A Helical Minibinder for an Alpha Beta Hydrolase

Our starting design is an 82-residue minibinder that rests its first and third helices against the target, an alpha beta hydrolase. All structures and binding effects here are computed, and it would take experiments to confirm them.

The target: MIKQKLKIEGIPAILWGGESDKILIAIHGNMSNKADDVIVIFAEEATAQGYQVISFDLPEHGDRKEETYVCKVQNCVHDLDIIMRYTQKQWHEISIFACSMGAYFSLLAYHHLPLKQCLFLSPVLDMERIIKNMMTWFSVSEDRLKVEKEISTPIGRTLYWDYYCYVKSHPIDTWNKPTAILYGSEDDLCEYDVISTFASRFHCQLKVMERGKHYFHTKEQLQFYRQWLKEHLTAK

The starting binder: EREMRQRRAQMIGALQFALEKMKEKIKTAGGGHRRRLRAASRRTASMLALLQRRGDRVTEFALSEAMKIFKAAVKVRNAPTD

In silico complex, binder last:
């Protein structure tokens, strides 16, 4: 498979596949990167169907771990906008794939764009709930977070006051794109009621893998994911 | 493999935190709430020991069970006092 490393305004990226009229932007999740297993599998299936794929590293991930540019919602949305402008200059049919928190950032950055299709793997669709859950888990009050501005947690995630405020002030009210979701029935981070409500509200196609988890990584999980990709990436 | 080691370390940290906070709460809790806290502490300590003992052999199933135990411990700790 053809792959070409590049930087887009300093953002490390990979362009996958031979020349095509159709591009898919692939946005990874937490503790992942532009060439992680689920991204490579996605690129393999998409390029086999005549797409090009562009994947890139979010702040603090992949080739950006030594940077001081932190993985906050404002920075991630800014970077997604950079990638979109780059793709709009060179491709006319633009679609996206997003995993976990990458899906949340795409909801914020791309809700106003005419995307051809969207594929979400284990998407974070209610970041406010995720943040509030972590605050409850680690006994962090709103007042404490407001005063301290950032609070490390035992799970390696940092709670930021400005992130929390941004999320509260930017609800997901509009999503008008053909969207398919793959969700593991035993996902312990993203709750089914959030996924099913979003899918109903925005008319998404929802596929549930029985006994699937948040992180698709076993042979069985990845085979299910490949089949789901084939069902949705068939050239039309 | 690296992903699983990171998730194991994160769950160990979370369970240690939960155990510490329940031990603090038990000092002032009474009645049924104290009994529930003690039960949750035993389950949390058991899972913590299992994750520490298994090292790199920890499974997806074990991490999933650890998350359930962690969430249950949070619920008991935050329950209204009787």
């Amino acid at each position: 498979m053809i792959k070409q490393k590049l930087k887009i305004e300093g953002i490390p990226a990979i362009l996958w596949g031979g020349e095509s009229d159709k591009i898919l932007i692939a946005i990874h999740g937490n503790m992942s990167n532009k060439a992680d297993d689920v991204i490579v599998i996605f690129a393999e299936e998409a390029t086999a169907q005549g797409y090009q794929v562009i994947s890139f590293d979010l702040p603090e991930h992949g080739d950006r771990k030594e940077e001081t540019y932190v993985c906050k919602v404002q920075n991630c949305v800014h970077d997604l906008d950079i990638i979109m402008r780059y793709t709009q200059k060179q491709w006319h049919e633009i679609s996206i794939f997003a995993c976990s928190m990458g899906a949340y950032f795409s909801l914020l950055a791309y809700h106003h764009l005419p995307l051809k299709q969207c594929l979400f793997l284990s998407p974070v669709l209610d970041m406010e709930r995720i943040i509030k859950n972590m605050m409850t888990w680690f006994s962090v009050s709103e007042d404490r977070l407001k005063v301290e501005k950032e609070i490390s947690t035992p799970i390696g995630r940092t709670l930021y006051w400005d992130y929390y405020c941004y999320v509260k002030s930017h609800p997901i009210d509009t999503w008008n794109k053909p969207t398919a979701i793959l969700y593991g029935s035993e996902d312990d981070l993203c709750e089914y009621d959030v996924i099913s409500t979003f899918a109903s509200r925005f008319h998404c196609q929802l596929k549930v893998m029985e006994r699937g988890k948040h992180y698709f990584h076993t042979k069985e999980q990845l085979q299910f994911y490949r089949q789901w990709l084939k069902e949705h990436l068939t050239a039309k | 493999e690296r992903e699983m080691r990171q998730r194991r370390a994160q769950m160990i940290g979370a369970l240690q935190f939960a155990l510490e906070k329940m031990k603090e709460k038990i000092k002032t809790a009474g009645g049924g709430h104290r009994r529930r806290l003690r039960a949750a502490s035993r389950r949390t300590a058991s899972m913590l020991a299992l994750l520490q003992r298994r090292g790199d052999r920890v499974t997806e199933f074990a991490l999933s069970e650890a998350m359930k135990i962690f969430k249950a411990a949070v619920k008991v700790r935050n329950a209204p006092t009787d």

On binder helix 1, Glu3 and Met4 meet the target's Tyr215 and His217, Gln10 meets its Met31 and Ile155, and Phe17 its Phe138 and Pro154. Helix 3 runs from the target's Lys213, past its Asp188, to its Trp137. Each mutant is built on and judged against the best design so far, the incumbent.

Would you class K71R+R77H as strengthening, weakening or neutral? Strongly weakening, by prediction. Binder Lys71 and Arg77, on helix 3, hydrogen-bond to target backbone, the former at Asp188 and the latter at Thr136 and Trp137. The mutant cannot be placed reliably, and we cannot divide the blame between its swaps.

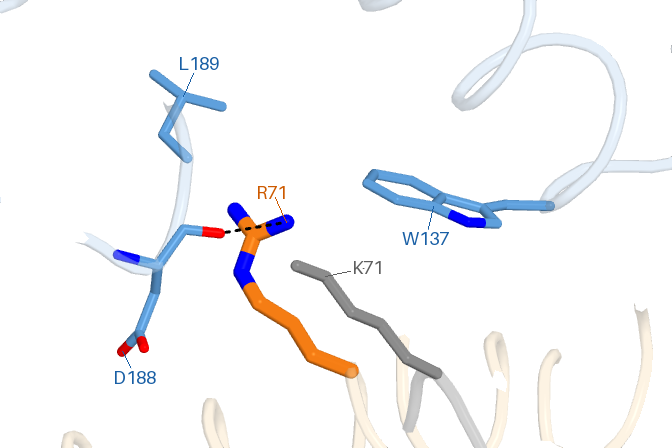
K71R, with the old side chain gray, the new one orange, and target Trp137, Asp188 and Leu189 blue. These views use one predicted model apiece and draw its polar contacts as dashes; the text follows the consensus of the predictions, so the two can differ.

Is the binder improved by R77K? It appears not; predicted binding worsens. Besides those backbone bonds, binder Arg77 hydrogen-bonds to target Ser139. The mutant's pose is uncertain, but lysine keeps the charge, so arginine's branched, hydrogen-bonding tip probably matters.

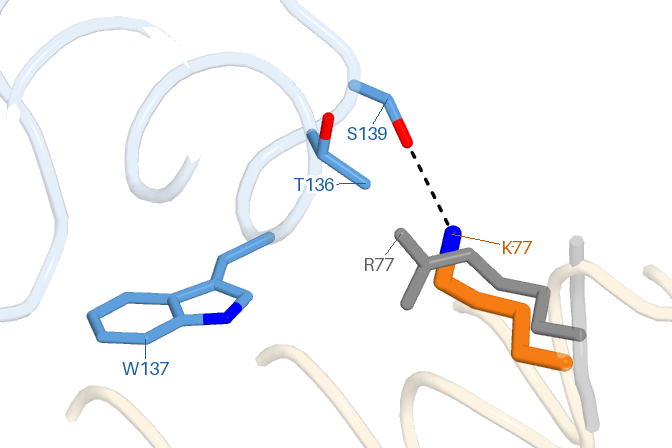
R77K beside target Thr136, Trp137 and Ser139.

Does S64W enhance binding? No, it is predicted to reduce it. Binder Ser64, on helix 3, hydrogen-bonds to target Lys213. Tryptophan gives up the hydroxyl and may crowd the site, though we have no dependable structure to check.

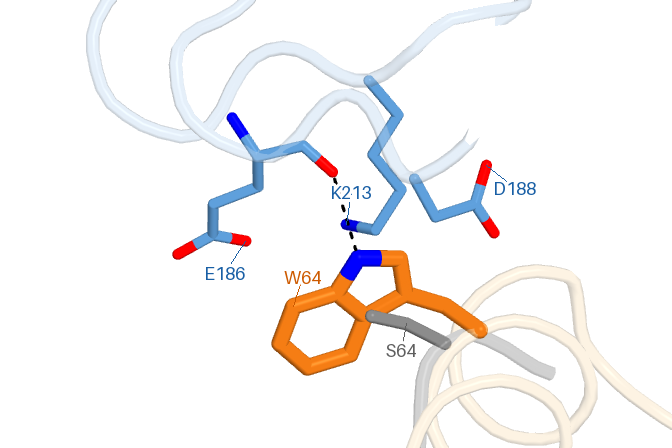
S64W near target Glu186, Asp188 and Lys213.

Would A14Q be worth keeping? No, computed binding declines sharply. Binder Ala14, on helix 1, grazes target Phe138, Pro154 and Ile155. The mutant's placement is unresolved; plausibly a longer, polar side chain cannot fit this hydrophobic gap.

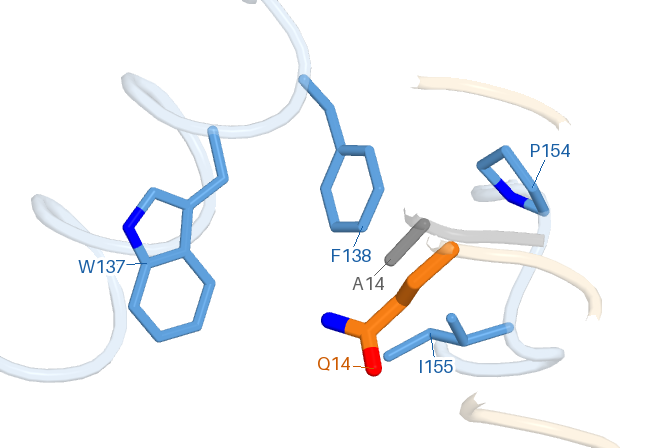
A14Q among target Trp137, Phe138, Pro154 and Ile155.

Is F17L helpful, harmful or neutral? Very harmful to predicted affinity. Binder Phe17 lies against target Phe138 and Pro154, both natural partners for an aromatic ring. Leucine yields no trustworthy pose, suggesting that hydrophobicity alone is not enough.

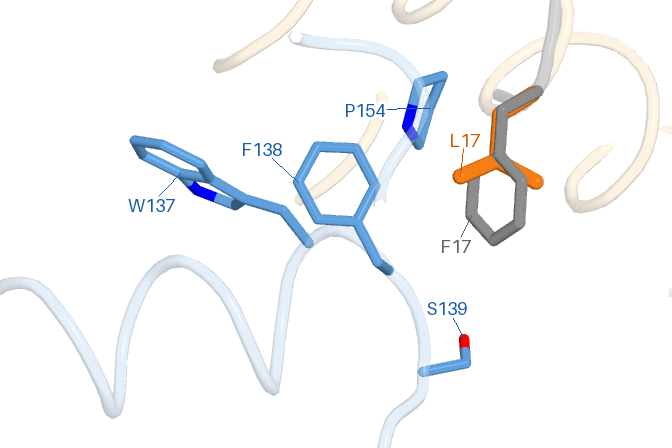
F17L with target Trp137, Phe138, Ser139 and Pro154.

Does V74Y improve the binder? Apparently not; modelled binding is far worse. Binder Val74, on helix 3, nestles against target Trp137. Tyrosine may be too bulky there, although where this mutant sits is unclear.

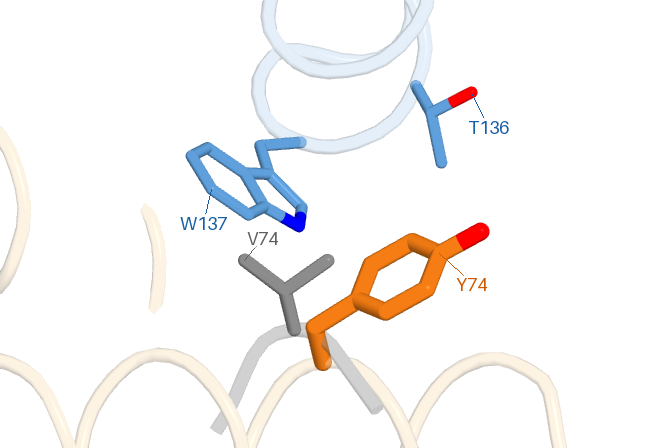
V74Y beside target Thr136 and Trp137.

Does F70I strengthen binding? No, expected binding falls steeply. One helical turn earlier, binder Phe70 presses against target Trp137 and Phe138. We lack a reliable pose with isoleucine, whose branched shape presumably cannot replace a flat ring against those aromatics.

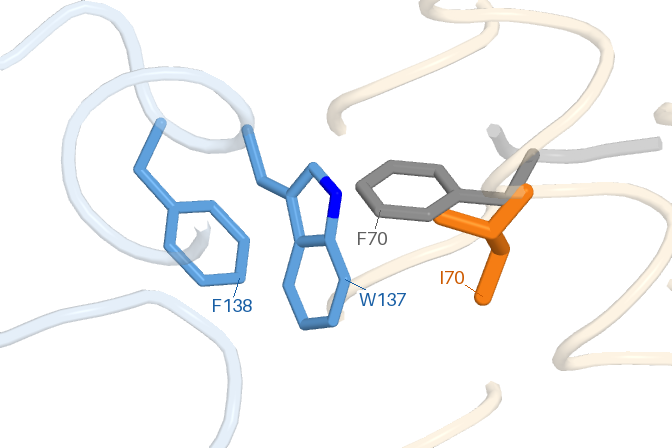
F70I beside target Trp137 and Phe138.

If we adopt F61D, is it worth keeping? Yes, predicted binding improves greatly, and this mutant replaces the starting design as the incumbent. Binder Phe61, on helix 3, has no lasting target contact, while aspartate just brushes target Lys213. Elsewhere, binder Arg2 gains a hydrogen bond to the backbone of target Met31 and a salt bridge to target Asp36. A negative charge near lysine plausibly helps, but so light a touch hardly explains so large a gain.

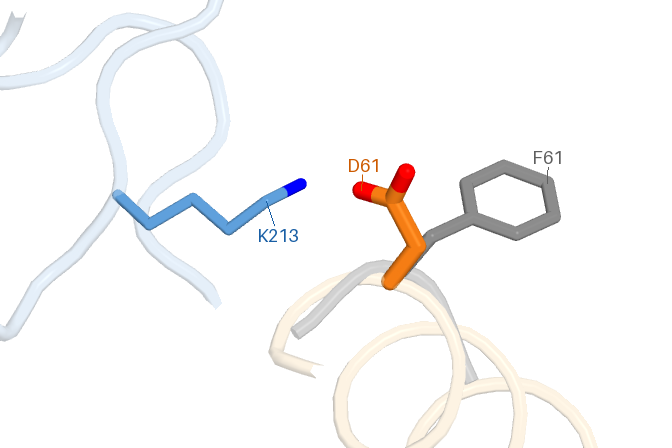
F61D near target Lys213.

Does Q10Y raise affinity, lower it or leave it alone? It lowers predicted affinity sharply. Binder Gln10 leans on target Ile155, and tyrosine reaches the target's Met31 and Gly156 as well, while binder Arg2 loses its backbone bond. Perhaps the ring nudges helix 1 aside; touching more need not mean fitting better.

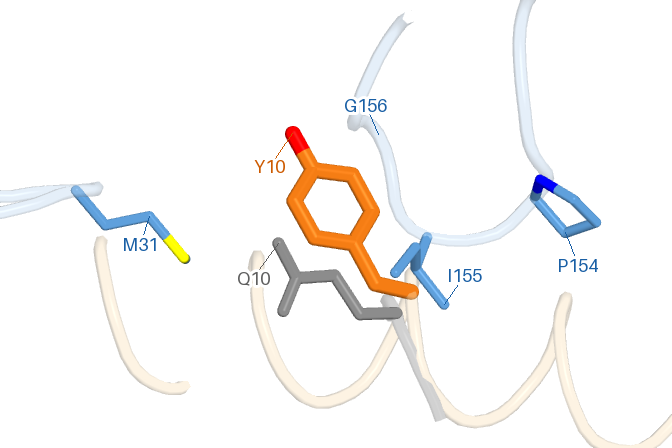
Q10Y among target Met31, Pro154, Ile155 and Gly156.

Is the binder better with Q6R? It seems not; computed binding worsens. Binder Gln6, on helix 1, rests on target Met31. Arginine keeps that contact and adds a hydrogen bond to its backbone, but approaches the positive target Lys65, while binder Arg2 loses both its interactions. Repulsion and those losses may outweigh the new bond.

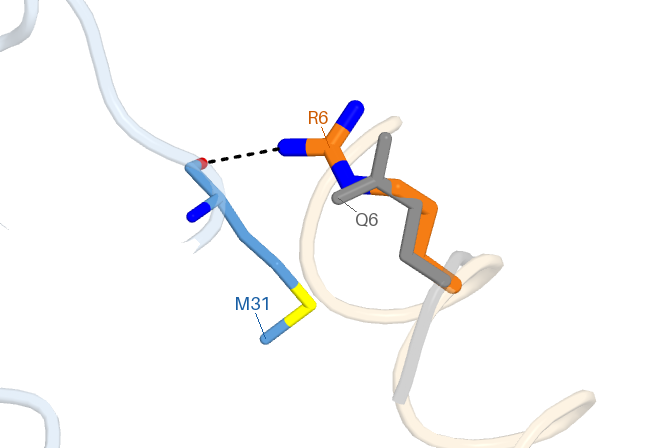
Q6R beside target Met31.

Does E1D+E60D enhance binding? Yes, by prediction, and the pair joins F61D in the incumbent. At the binder's tip, Glu1 sits near the like charge of target Asp37, whereas Asp1 skims target His217. On helix 3, binder Asp60 still contacts target Lys213 and His217, though without glutamate's hydrogen bond to the histidine. Binder Asp61 gains a salt bridge to that lysine, and binder Gln10 contacts target Met31. Shorter acids may place their charges better, but neither swap can claim the credit alone.

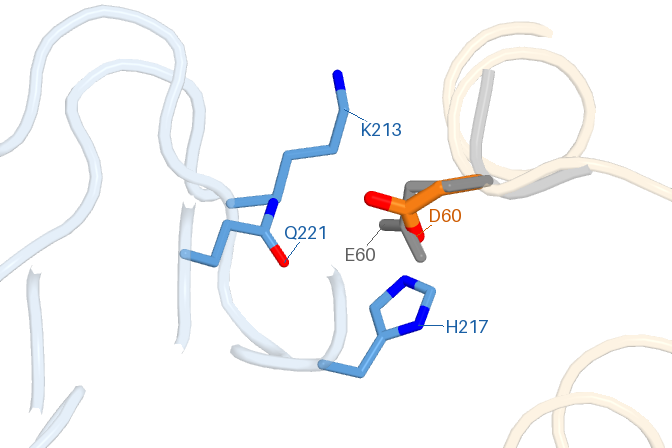
E60D with target Lys213, His217 and Gln221.

Would M67R earn its place? No, modelled binding declines heavily. Binder Met67, on helix 3, lies against target Asp188; arginine keeps the contact and adds a salt bridge. The contacts do not explain the loss, though stripping water from charged groups can cost more than pairing them repays.

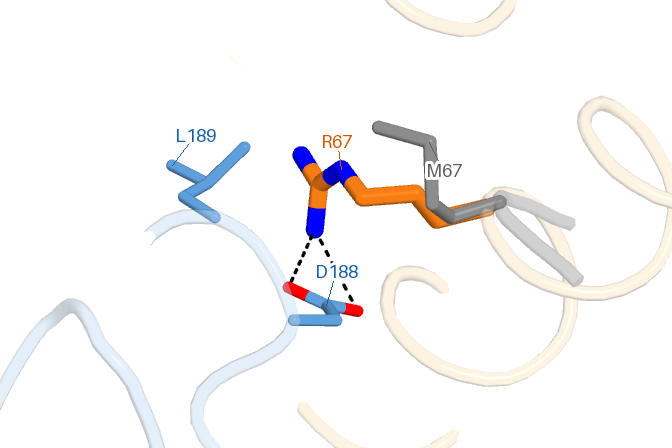
M67R beside target Asp188 and Leu189.

Is R77H on its own favorable, unfavorable or neutral? Strongly unfavorable for predicted binding. Binder Arg77's hydrogen bonds to target Thr136, Trp137 and Ser139 vanish, and histidine finds no stable contact. Like the lysine mutant, this suggests a need for arginine's reach and hydrogen-bond donors.

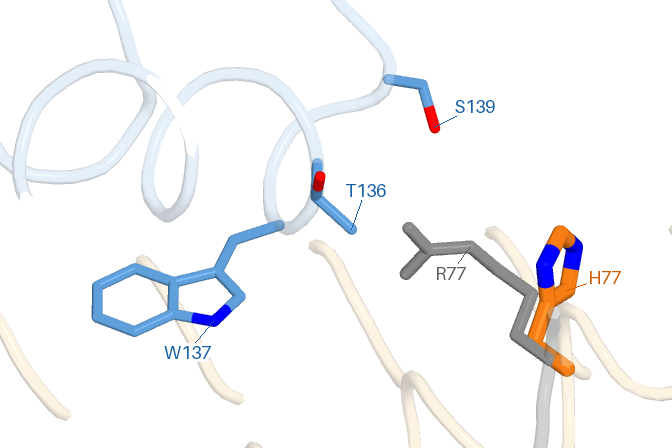
R77H near target Thr136, Trp137 and Ser139.

Is the binder improved by E3L? It appears so; predicted binding improves, and the incumbent takes on this swap. Binder Glu3 touches target Tyr215 but sits near the negative target Asp36. Leucine settles against target Met31, Tyr215 and His217, and binder Arg7 gains a hydrogen bond to that histidine. The likely benefit is trading repulsion for hydrophobic contact.

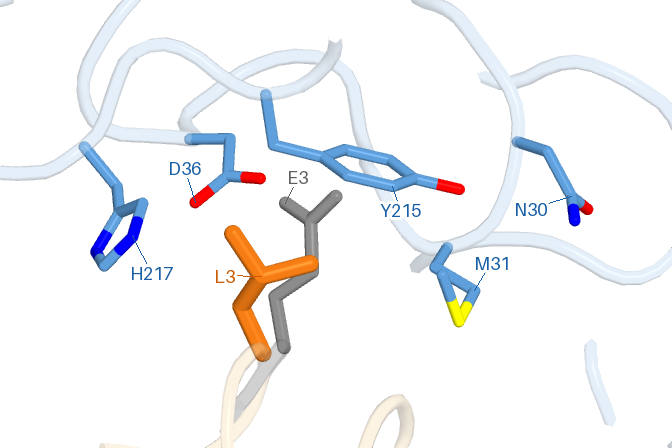
E3L among target Asn30, Met31, Asp36, Tyr215 and His217.

Does R2L tighten binding? No, computed binding is essentially unaltered, and the incumbent stays. Early in helix 1, binder Arg2 bonds to target Met31 and Asp36, while leucine makes no persistent contact. Those bonds seem dispensable here, perhaps because water competes for them.

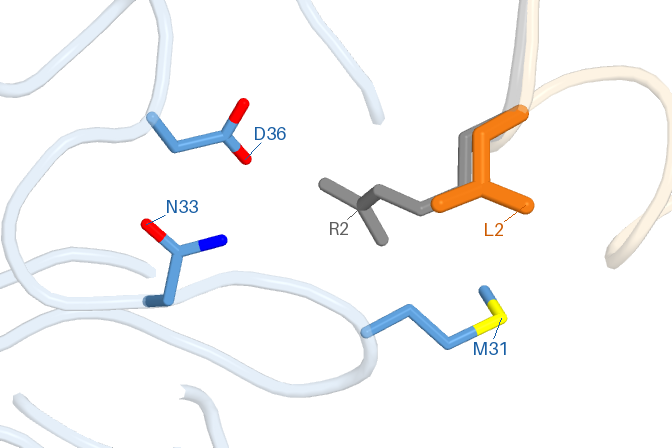
R2L near target Met31, Asn33 and Asp36.

Would Q6V be worth adopting? Not especially; predicted binding barely changes, so binder Gln6 remains. Both side chains rest on target Met31. Elsewhere, binder Gln10 loses touch with that methionine while binder Lys71 picks up target Trp137, possibly an even trade.

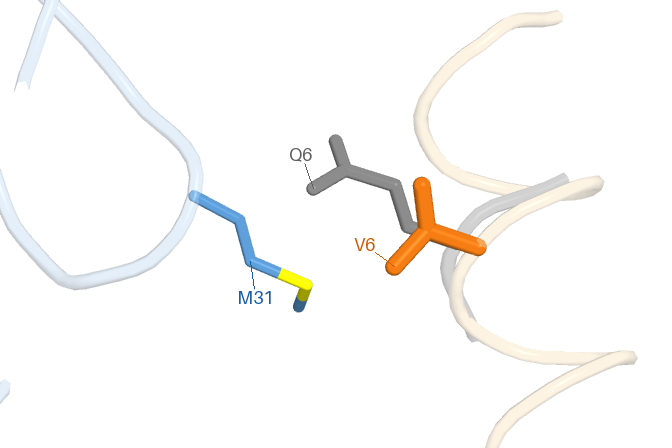
Q6V beside target Met31.

Would you call Q10F+V74I a gain, a loss or neutral? A predicted loss. Binder Phe10 contacts target Met31, Ile155 and Gly156 but lacks glutamine's hydrogen bond to the Ile155 backbone. Binder Ile74, like valine, meets target Trp137, yet binder Arg77 loses its backbone bonds and binder Ala14 leaves target Phe138. Added bulk from either swap may shift the fit.

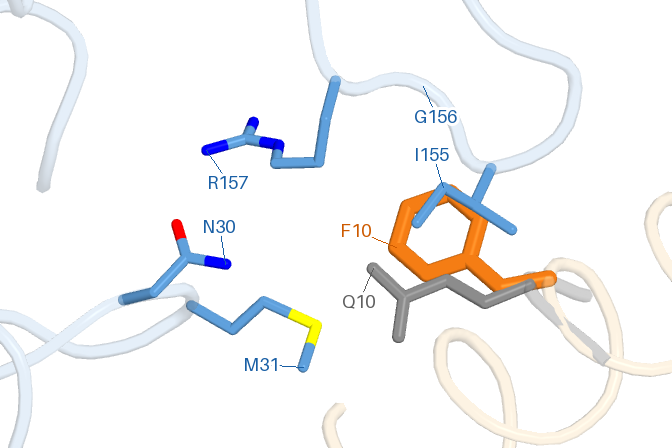
Q10F among target Asn30, Met31, Ile155, Gly156 and Arg157.

The best design overall carries E1D+E3L+E60D+F61D. Its interface is confidently modelled, and its predicted binding is far better than the start's.

Its sequence: DRLMRQRRAQMIGALQFALEKMKEKIKTAGGGHRRRLRAASRRTASMLALLQRRGDRVTDDALSEAMKIFKAAVKVRNAPTD

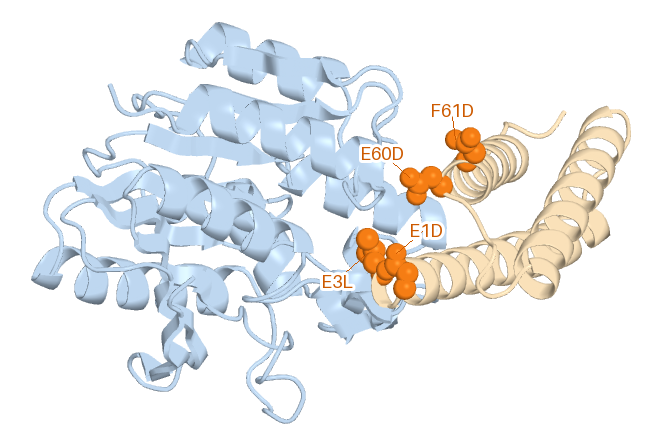
The final complex, with the target pale blue, the binder pale orange, and side chains that differ from the start as orange spheres.

So what does this target want? Around its Trp137, Phe138 and Pro154, the predictions favor a close hydrophobic fit: the binder's aromatic Phe17 and Phe70, flanked by small Ala14 and Val74, with Arg77 reaching the target backbone. Near the target's Lys213 and His217, they favor short acids at binder positions 60 and 61, the former tested only together with E1D, and a small, polar Ser64. They also prefer the binder's Leu3 against target Met31 and Tyr215, its Gln10 against target Ile155, and its neutral Met67 against target Asp188.

Binder position 2 tolerates leucine, and position 6 valine. The predictions discourage extra bulk at binder positions 10, 14, 64 and 74, arginine at 6 or 67, losing the rings at 17 or 70, and shortening Arg77.